A nanobody against this orphan protein from Gammaproteobacteria faces a site of mixed chemistry, where helices and loops present aliphatic and aromatic side chains alongside amides and charged groups. The problem is to cover the nonpolar surface without stripping polar groups of water and leaving them unpaired.

Target sequence: MKIELKLLIIFCTCYALPSHAWWLVSTNTTAALTSANADVSDKAHNEWLTKRFSKQHQQLMPIVAVADMFFSCNQVRASDKVDYKLNYLITEMDKNILAEKLAACLAEDSMKSDVALNFGLFGCFHQQLAHLSKVEREQKMLLVKKSVSALSREERQKSFTQCVTQQSIHYLK

Starting nanobody sequence: QLQLVESGGGLVQAGGSMRLSCAASRNILLYIVGWHRQAPGKQRELVAKISVVSTDYADSVKGRFTISRDNTKNTVYLQMNSLKVEDTAVYYCAAGLDYDSTSYWGQGTQVTVSS

Co-folded model of the target and the binder:
């Protein structure tokens, strides 16, 4: 398992030349969630979790981000005939295979492209809305897509980082 | 940039109800939006927040206050029921896209609860 994890991390790092692109989920977002602003019980619990498991959380965030991108990309482009569940991509799939599937789905678009970022946002919010009925979720996803088109790249990066940060908490163990 | 304008504040008797509005200058679905309040001589505190995913409340207002969003109007509401004199404060709307959900602030609206 040594080379697969190192290849995924190295692969993402090598393709993410700007420190903020692929690593937009890097240092400050995790630390910011641990910096308390208000006394809200869910926020305090989430901050405790990210402090307690900060290394695991930081390691999960790029995996979750890539899984969001591939899940959404495959829903649109059908680069793989298998209809993967997002939980499977995050928890079960080999990280090197996941990265290869994303690269294949993106085709000419890089992982740092606006296209990849938008796929990531759509994948993340799609899962975050899983508690809604299918009709309600699809209606909200149309609004999400419209809202994403109105944001600058920097704003989309902030939104994606925040979404992945919250999503990744679900997988802490 | 994002502009936030609060309205709906005023004078209300204890036990009464009031609804605050926070009108945004653009779509705020992906923003984390919160209501904060600052009572005289006190620090500003988070009262409620809403994201596309969930809502959250300070313990002091749970069961009495409800935060909601109308995405077609780019507006976030705070419905305040069973108001207490202790709820007297200037109420501020704040929003952000990242962990700093306080990147943008409104000017505030005064809520005064009389006994």
């Amino acid at each position: 398992m040594k080379i697969e994890l190192k290849l995924l991390i190295i692969f993402c790092t090598c393709y993410a030349l700007p420190s903020h692109a692929w690593w937009l989920v890097s240092t400050n977002t995790t630390a910011a969630l641990t910096s308390a602003n208000a006394d809200v019980s869910d926020k305090a619990h989430n901050e405790w979790l990210t402090k307690r498991f900060s290394k695991q959380h930081q390691q999960l965030m790029p995996i979750v981000a890539v899984a969001d991108m591939f899940f959404s990309c495959n829903q649109v482009r059908a680069s793989d005939k298998v209809d993967y569940k997002l939980n499977y991509l995050i928890t079960e799939m080999d990280k090197n295979i996941l990265a290869e599937k994303l690269a294949a789905c993106l085709a000419e678009d890089s992982m740092k492209s606006d296209v990849a970022l938008n796929f990531g946002l759509f994948g993340c919010f799609h899962q975050q809305l899983a508690h809604l009925s299918k009709v309600e979720r699809e209606q909200k996803m149309l609004l999400v897509k419209k809202s994403v088109s109105a944001l600058s790249r920097e704003e989309r990066q902030k939104s994606f980082t925040q979404c992945v940060t919250q999503q990744s908490i679900h997988y802490l163990k | 940039q994002l502009q936030l304008v609060e309205s709906g504040g005023g004078l209300v008797q204890a036990g009464g109800s009031m609804r605050l509005s926070c009108a945004a200058s653009r779509n705020i679905l992906l923003y984390i939006v919160g209501w904060h309040r600052q009572a005289p001589g006190k620090q500003r505190e988070l009262v409620a927040k809403i994201s596309v995913v969930s809502t959250d409340y300070a313990d002091s207002v749970k069961g009495r206050f409800t935060i909601s969003r109308d995405n077609t109007k780019n507006t976030v509401y705070l419905q305040m029921n069973s108001l207490k004199v202790e709820d007297t404060a200037v109420y501020y709307c704040a929003a952000g896209l990242d962990y700093d959900s306080t990147s943008y602030w409104g000017q505030g609206t005064q809520v005064t609860v009389s006994s």

All structures and binding effects described here are computed, and experiments might show otherwise. Residues are numbered sequentially along each chain, without an antibody numbering scheme. Each candidate is made from, and compared with, the best design so far, called the parent sequence.

## Candidate 1

Val52→Leu in CDR2 accompanies Leu97→Asp and Tyr99→Ser in CDR3. In the parent sequence, Val52 rests on target Phe125, Leu97 lies against target Glu155, and Tyr99 makes a backbone hydrogen bond with target Gln162. The combination is predicted to destabilize the complex greatly, and no reliable binding pose emerges. Repulsion between the new aspartate and Glu155 is plausible, although the three effects cannot be separated.

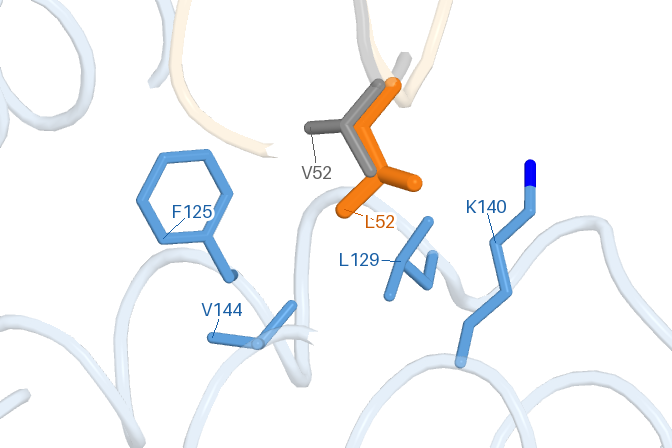
Val52→Leu is overlaid on the parent pose, with the old side chain gray, the new one orange, and target Phe125, Leu129, Lys140 and Val144 blue. Each close-up shows one of several predicted models, with close polar atoms joined by dashes; the discussion ignores those that don't recur across predictions.

## Candidate 2

Tyr31→Phe removes the hydroxyl from a CDR1 residue that hydrogen bonds to target Glu155. This mutation is predicted to stabilize the complex substantially and is carried forward. The pose shifts, and Phe31 only grazes target Leu151 and Glu155. Such slight contacts do not explain the gain; perhaps the hydroxyl costs more to desolvate than its bond repays.

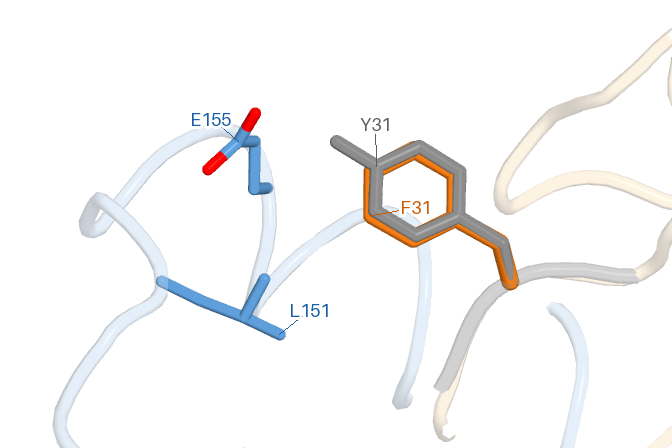
Tyr31→Phe is shown in the new pose beside target Leu151 and Glu155.

## Candidate 3

Leu30→Asp, Val52→Pro and Leu97→Met alter all three CDRs. Leu30 sits among target Phe125, Val144, Ser147, Val148 and Leu151, while Val52 meets target Phe125 and Leu97 meets target Glu155 and Lys158. Severe destabilization is predicted, with no dependable pose. Placing a charge in the largely nonpolar pocket around Leu30 is a likely cause, though proline may also distort CDR2.

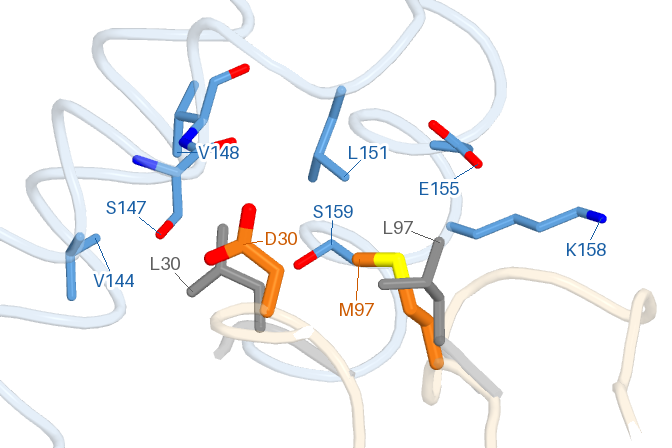
Leu30→Asp and Leu97→Met are overlaid on the parent pose near target Val144, Val148, Leu151, Glu155 and Lys158.

## Candidate 4

Arg26→His in CDR1 joins Val52→Thr and Val53→Tyr in CDR2. Arg26 forms a salt bridge with target Glu155, both valines touch target Phe125, and Val53 also reaches target Gln128. Predicted stability is about the same, so the parent sequence stays.

In a shifted pose, Thr52 contacts target Phe125 and Leu129. Tyr53 keeps the valine's partners and adds target Gln162, Cys163 and Gln166, hydrogen bonding to the Cys163 backbone. However, His26 has no steady partner, and binder Leu30 loses target Val148 and Leu151. Gains and losses appear to cancel.

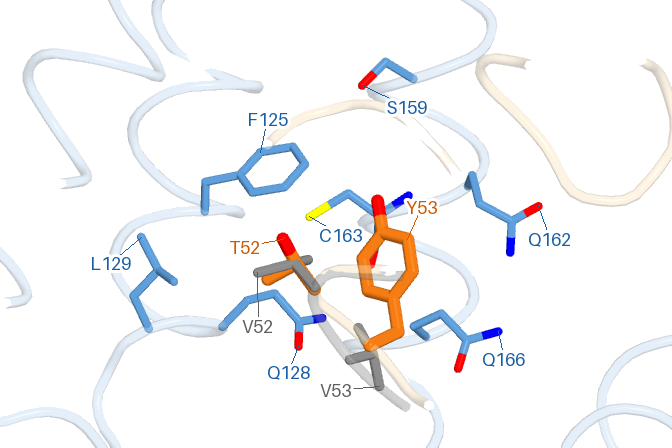
Val53→Tyr and Val52→Thr appear in the new pose with target Phe125, Gln128, Leu129 and Cys163.

## Candidate 5

Asp98→Phe replaces a CDR3 residue that only brushes target Gln162. The mutation is predicted to destabilize the complex strongly. No pose is well defined, so contacts offer no explanation, but the loop may need a small or charged residue here.

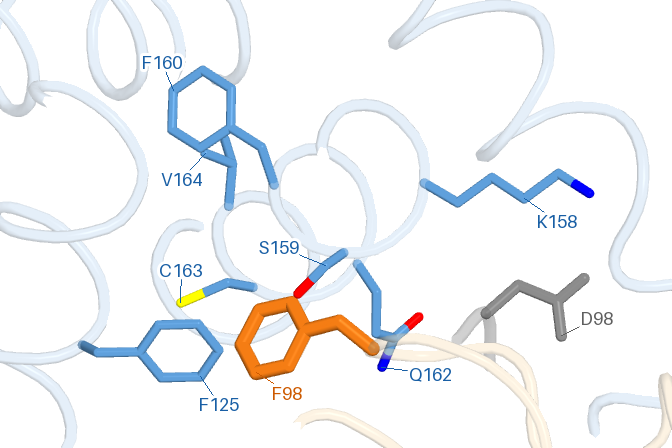
Asp98→Phe is overlaid on the parent pose near target Lys158, Ser159 and Gln162.

## Candidate 6

Val53→Thr exchanges a methyl group for a hydroxyl where CDR2 lies against target Phe125 and Gln128. The complex is predicted to be destabilized. Thr53 retains the glutamine contact but loses the aromatic one. Since the two side chains are similar in shape, the loss probably reflects the preference of the target's ring for a nonpolar neighbor.

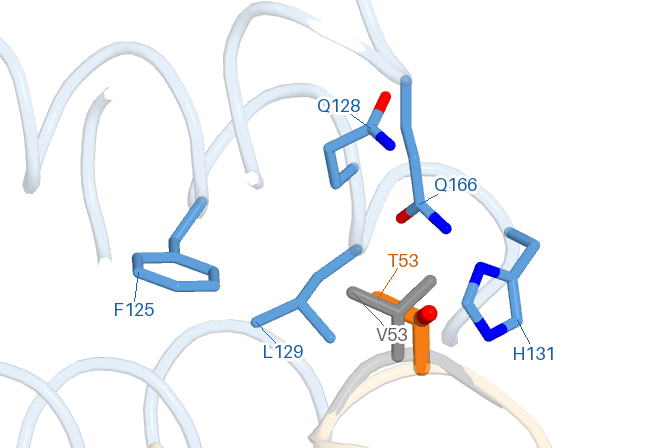
Val53→Thr is shown with target Phe125, Gln128, Leu129 and His131.

## Candidate 7

Leu97→Phe enlarges the CDR3 side chain resting on target Glu155 and Lys158. It leaves predicted stability essentially unchanged and is not retained. The pose shifts, and the ring reaches target Leu151 and Ser159 as well as the earlier partners. Leucine may already supply most of the useful packing.

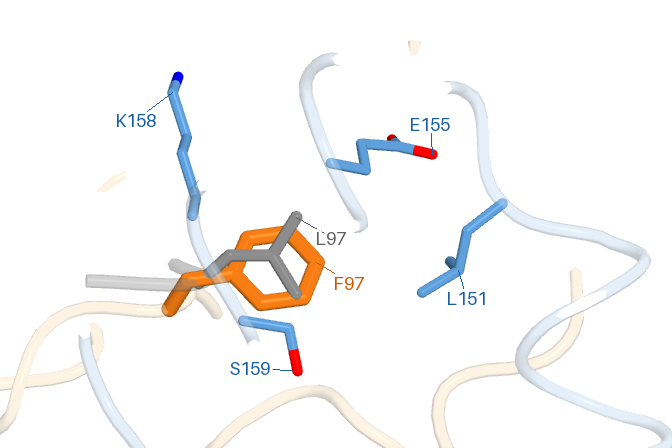
Leu97→Phe is drawn among target Leu151, Glu155, Lys158 and Ser159.

## Candidate 8

This candidate combines Leu29→Phe, Asp56→Ser and Tyr99→Phe. Leu29 in CDR1 contacts target Leu143, Val144 and Ser147, Asp56 in CDR2 has no steady partner, and Tyr99 has its backbone hydrogen bond with target Gln162. Together the mutations are predicted to stabilize the complex, and all three enter the parent sequence.

Phe29 covers the same residues as leucine, Ser56 remains unengaged, and Phe99 lies against target Gln166. Binder Val52 also gains target Leu129. A broader ring at position 29 may cover the nonpolar helix face better, but its contribution is not isolated.

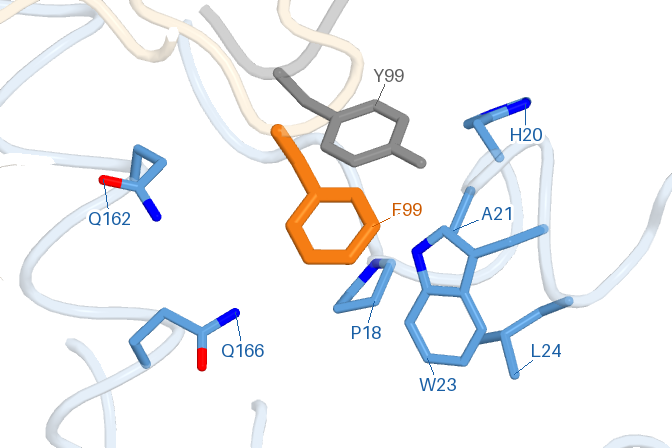
Tyr99→Phe is shown with target Trp23, Leu24, Gln162 and Gln166.

## Candidate 9

Phe99→Tyr restores the hydroxyl on the CDR3 ring that contacts target Gln166. Neither stabilization nor destabilization is evident in the prediction, and Phe99 stays. Tyr99 only skims target Asn28 and Gln162. Either ring seems acceptable, which suggests that the preceding gain owes more to Phe29, Ser56 or both.

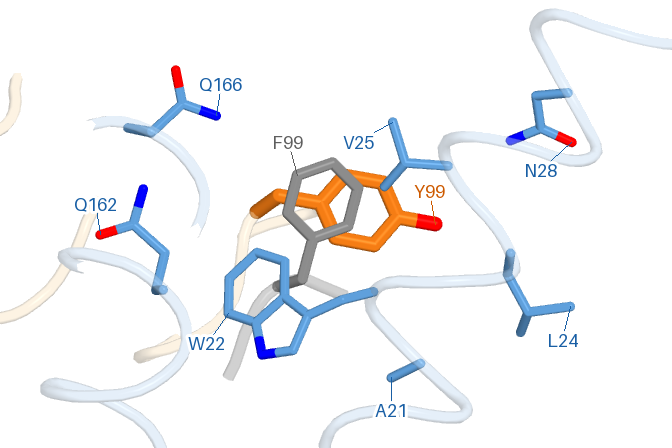
Phe99→Tyr appears with target Asn28, Gln162 and Gln166.

## Candidate 10

Asp100→Glu lengthens an acidic CDR3 side chain that has no lasting target contact. The complex is predicted to be about as stable as before, and the parent sequence is kept. Although the pose shifts, Glu100 also finds no partner, as might be expected of a solvent-facing position.

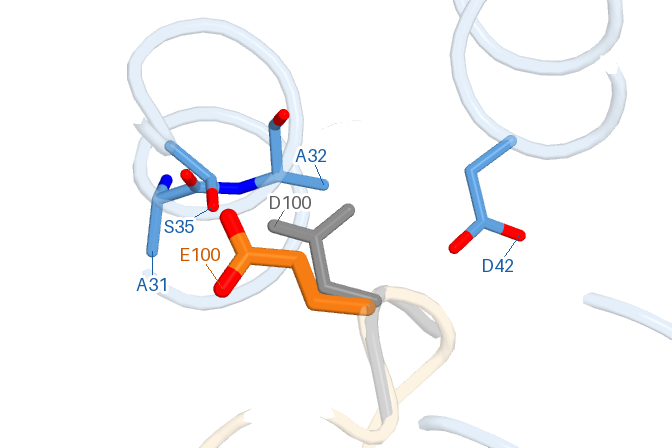
Asp100→Glu is shown in the new pose with target Ala31, Ala32, Ser35 and Asp42.

## Candidate 11

Asp98→Leu substitutes a nonpolar side chain of similar shape for the CDR3 acid that lightly touches target Gln162. Destabilization of the complex is predicted. Leu98 nevertheless contacts target Lys158 and Thr161, and binder Phe99 gains a backbone hydrogen bond with target Gln162. These additions do not account for the loss. A negative charge may suit the nearby lysine better, or aspartate may support the loop's conformation.

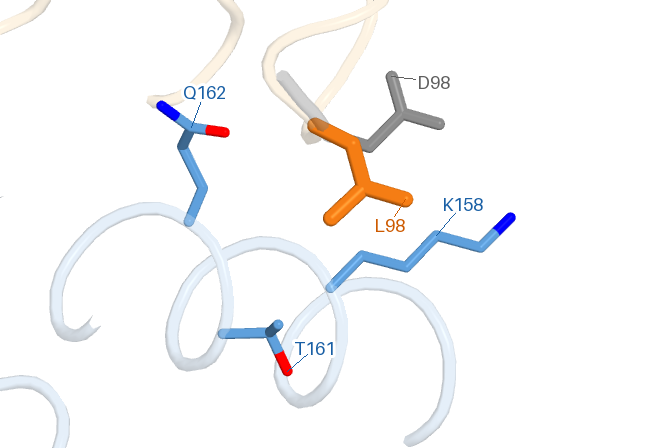
Asp98→Leu is drawn beside target Lys158, Thr161 and Gln162.

## Candidate 12

The mutations are Val52→Ile, Leu97→Asp and Phe99→Tyr. Val52 contacts target Phe125 and Leu129 and makes a backbone hydrogen bond with target Lys140; Leu97 and Phe99 touch target Glu155 and Gln166, respectively. This set is predicted to destabilize the complex severely, leaving no credible pose. Because Tyr99 alone is neutral, suspicion falls on the other two. Asp97 could repel Glu155, but here, as in candidate 1, it comes with a larger residue at position 52.

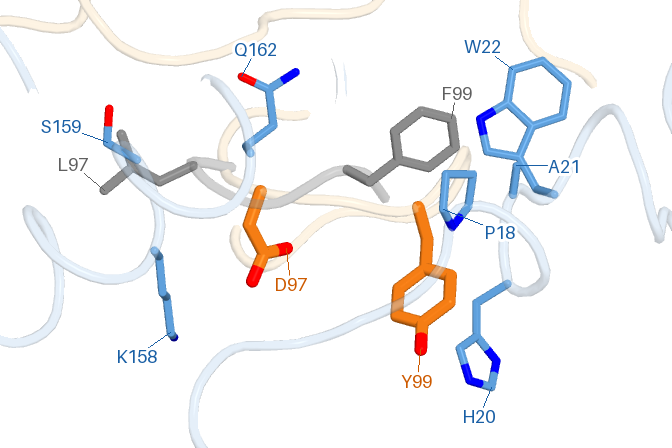
Phe99→Tyr and Leu97→Asp are overlaid on the parent pose near target Trp22, Lys158, Ser159 and Gln162.

## Candidate 13

Arg26→Ile, Leu97→Phe and Tyr104→Phe all surround target Glu155, which pairs with Arg26, supports Leu97 and is grazed by Tyr104 of CDR3. The prediction is a destabilized complex. In the shifted pose, Ile26 scarcely reaches the glutamate and Phe104 has no steady contact. Phe97 lies on target Glu155, Lys158 and Ser159, and binder Phe31 also settles against Glu155. Surrounding that acid with hydrocarbon while removing its counter-charge is a plausible cost.

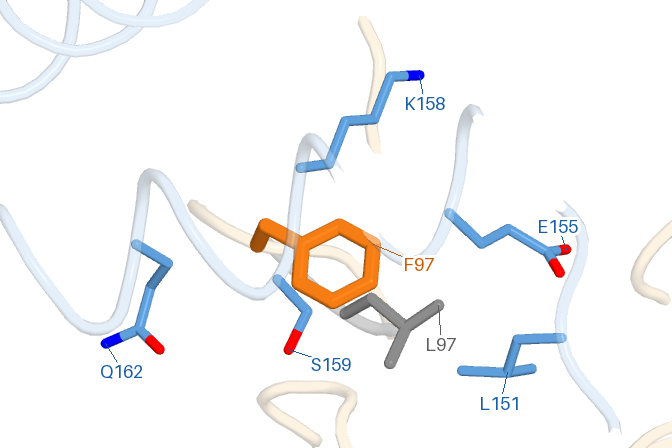
Leu97→Phe is shown with target Leu151, Glu155, Lys158, Ser159 and Gln162.

## Candidate 14

Ser103→Pro changes a CDR3 residue with no steady target contact. It is predicted to stabilize the complex and joins the parent sequence. The pose shifts, and Pro103 rests against target Trp22. The nanobody framework also engages: His36 hydrogen bonds to the backbone of target Trp22, and Leu46 meets target Trp23 and Leu24. Proline rings pack well against aromatic faces, and the restricted backbone may also help position CDR3 beside this target loop.

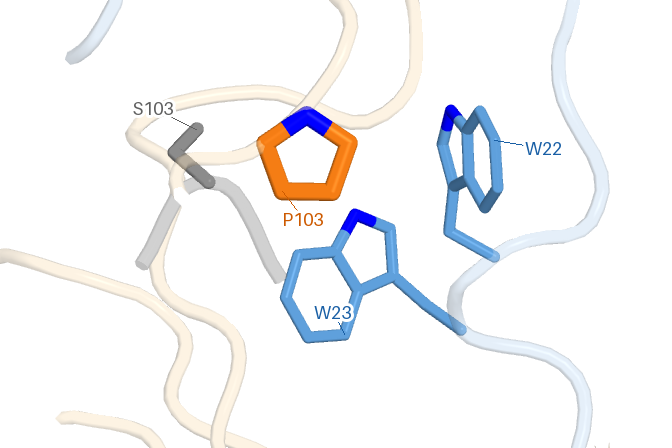
Ser103→Pro appears beside target Trp22 and Trp23.

## Candidate 15

Asp98→Phe is now made in a parent sequence whose Asp98 lies against target Gln162. A large destabilization is predicted. Phe98 contacts target Lys158, Thr161 and Gln162, and binder Gln43 gains a hydrogen bond to target Ser26. Meanwhile, binder Leu46 loses target Leu24, binder Lys49 loses its hydrogen bond to the target Trp23 backbone, and binder Phe99 no longer rests on Gln162. The ring seems to fit only at the expense of other interactions, besides removing the charge.

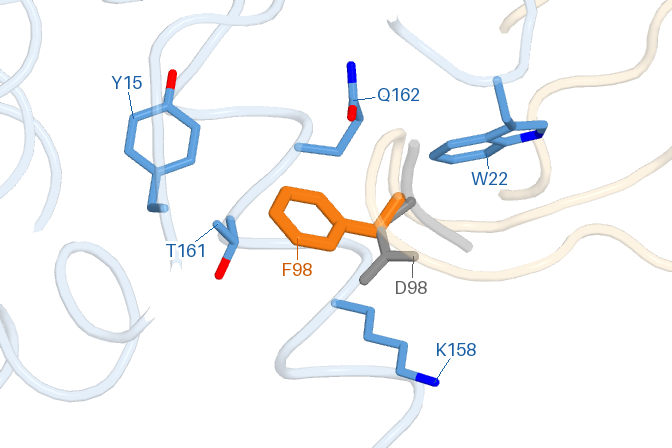
Asp98→Phe is drawn with target Trp22, Lys158, Thr161 and Gln162.

## Candidate 16

Ile32→Tyr puts an aromatic ring at a CDR1 position touching target Gln162. Predicted stability holds roughly level, and the mutation is not carried forward. Tyr32 keeps that contact and adds target Trp22 and Trp23, while binder Ser51 also reaches Trp23. Binder Val53, however, loses its backbone hydrogen bond with target His131, which may offset the extra packing.

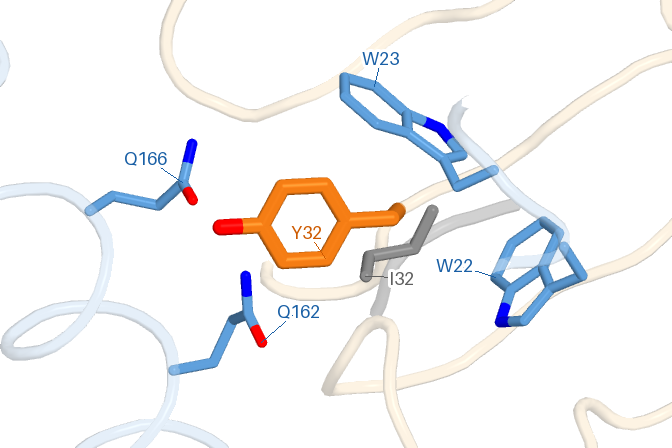
Ile32→Tyr is shown with target Trp22, Trp23, Gln162 and Gln166.

## Final design and target preferences

The best design overall is candidate 14, which carries Leu29→Phe, Tyr31→Phe, Asp56→Ser, Tyr99→Phe and Ser103→Pro. Its interface is modelled with confidence, and its complex is predicted to be far more stable than that of the starting nanobody.

Final nanobody sequence: QLQLVESGGGLVQAGGSMRLSCAASRNIFLFIVGWHRQAPGKQRELVAKISVVSTSYADSVKGRFTISRDNTKNTVYLQMNSLKVEDTAVYYCAAGLDFDSTPYWGQGTQVTVSS

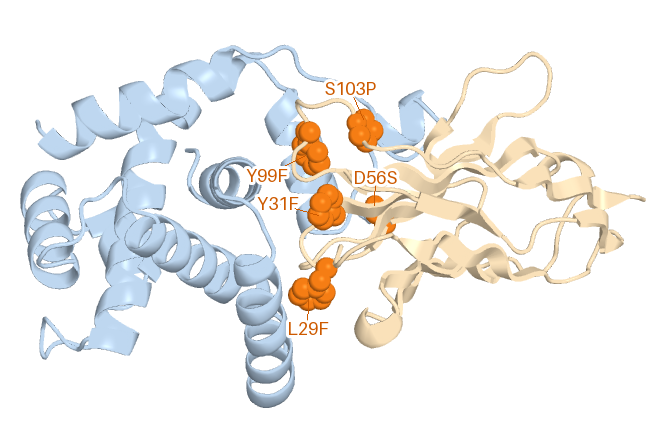
The whole final complex is shown with the target pale blue, the binder pale orange, and side chains that differ from the start as orange spheres.

The predictions favor nonpolar coverage of the target's helices. Binder Phe29 covers target Leu143 and Val144, Leu30 occupies the pocket lined by target Phe125, Val144, Val148 and Leu151, and Val52 and Val53 sit along target Phe125, Gln128 and Leu129. Near target Glu155, the favored binder residues are phenylalanine over tyrosine at 31, leucine or phenylalanine at 97, and a salt-bridging Arg26, although gains elsewhere can apparently offset that arginine's loss.

At the target's Trp22–Val25 loop, the predictions favor binder Pro103, supported by His36, Leu46 and Lys49. Beside target Gln162, they favor aspartate at binder position 98 and accept phenylalanine or tyrosine at 99 and isoleucine or tyrosine at 32.

They disfavor hydrophobic replacements for Asp98 and threonine at 53. Acids at 30 or 97 also look unfavorable, though that evidence comes only from combined mutations. Larger side chains that simply add contacts bring no consistent gain in predicted stability.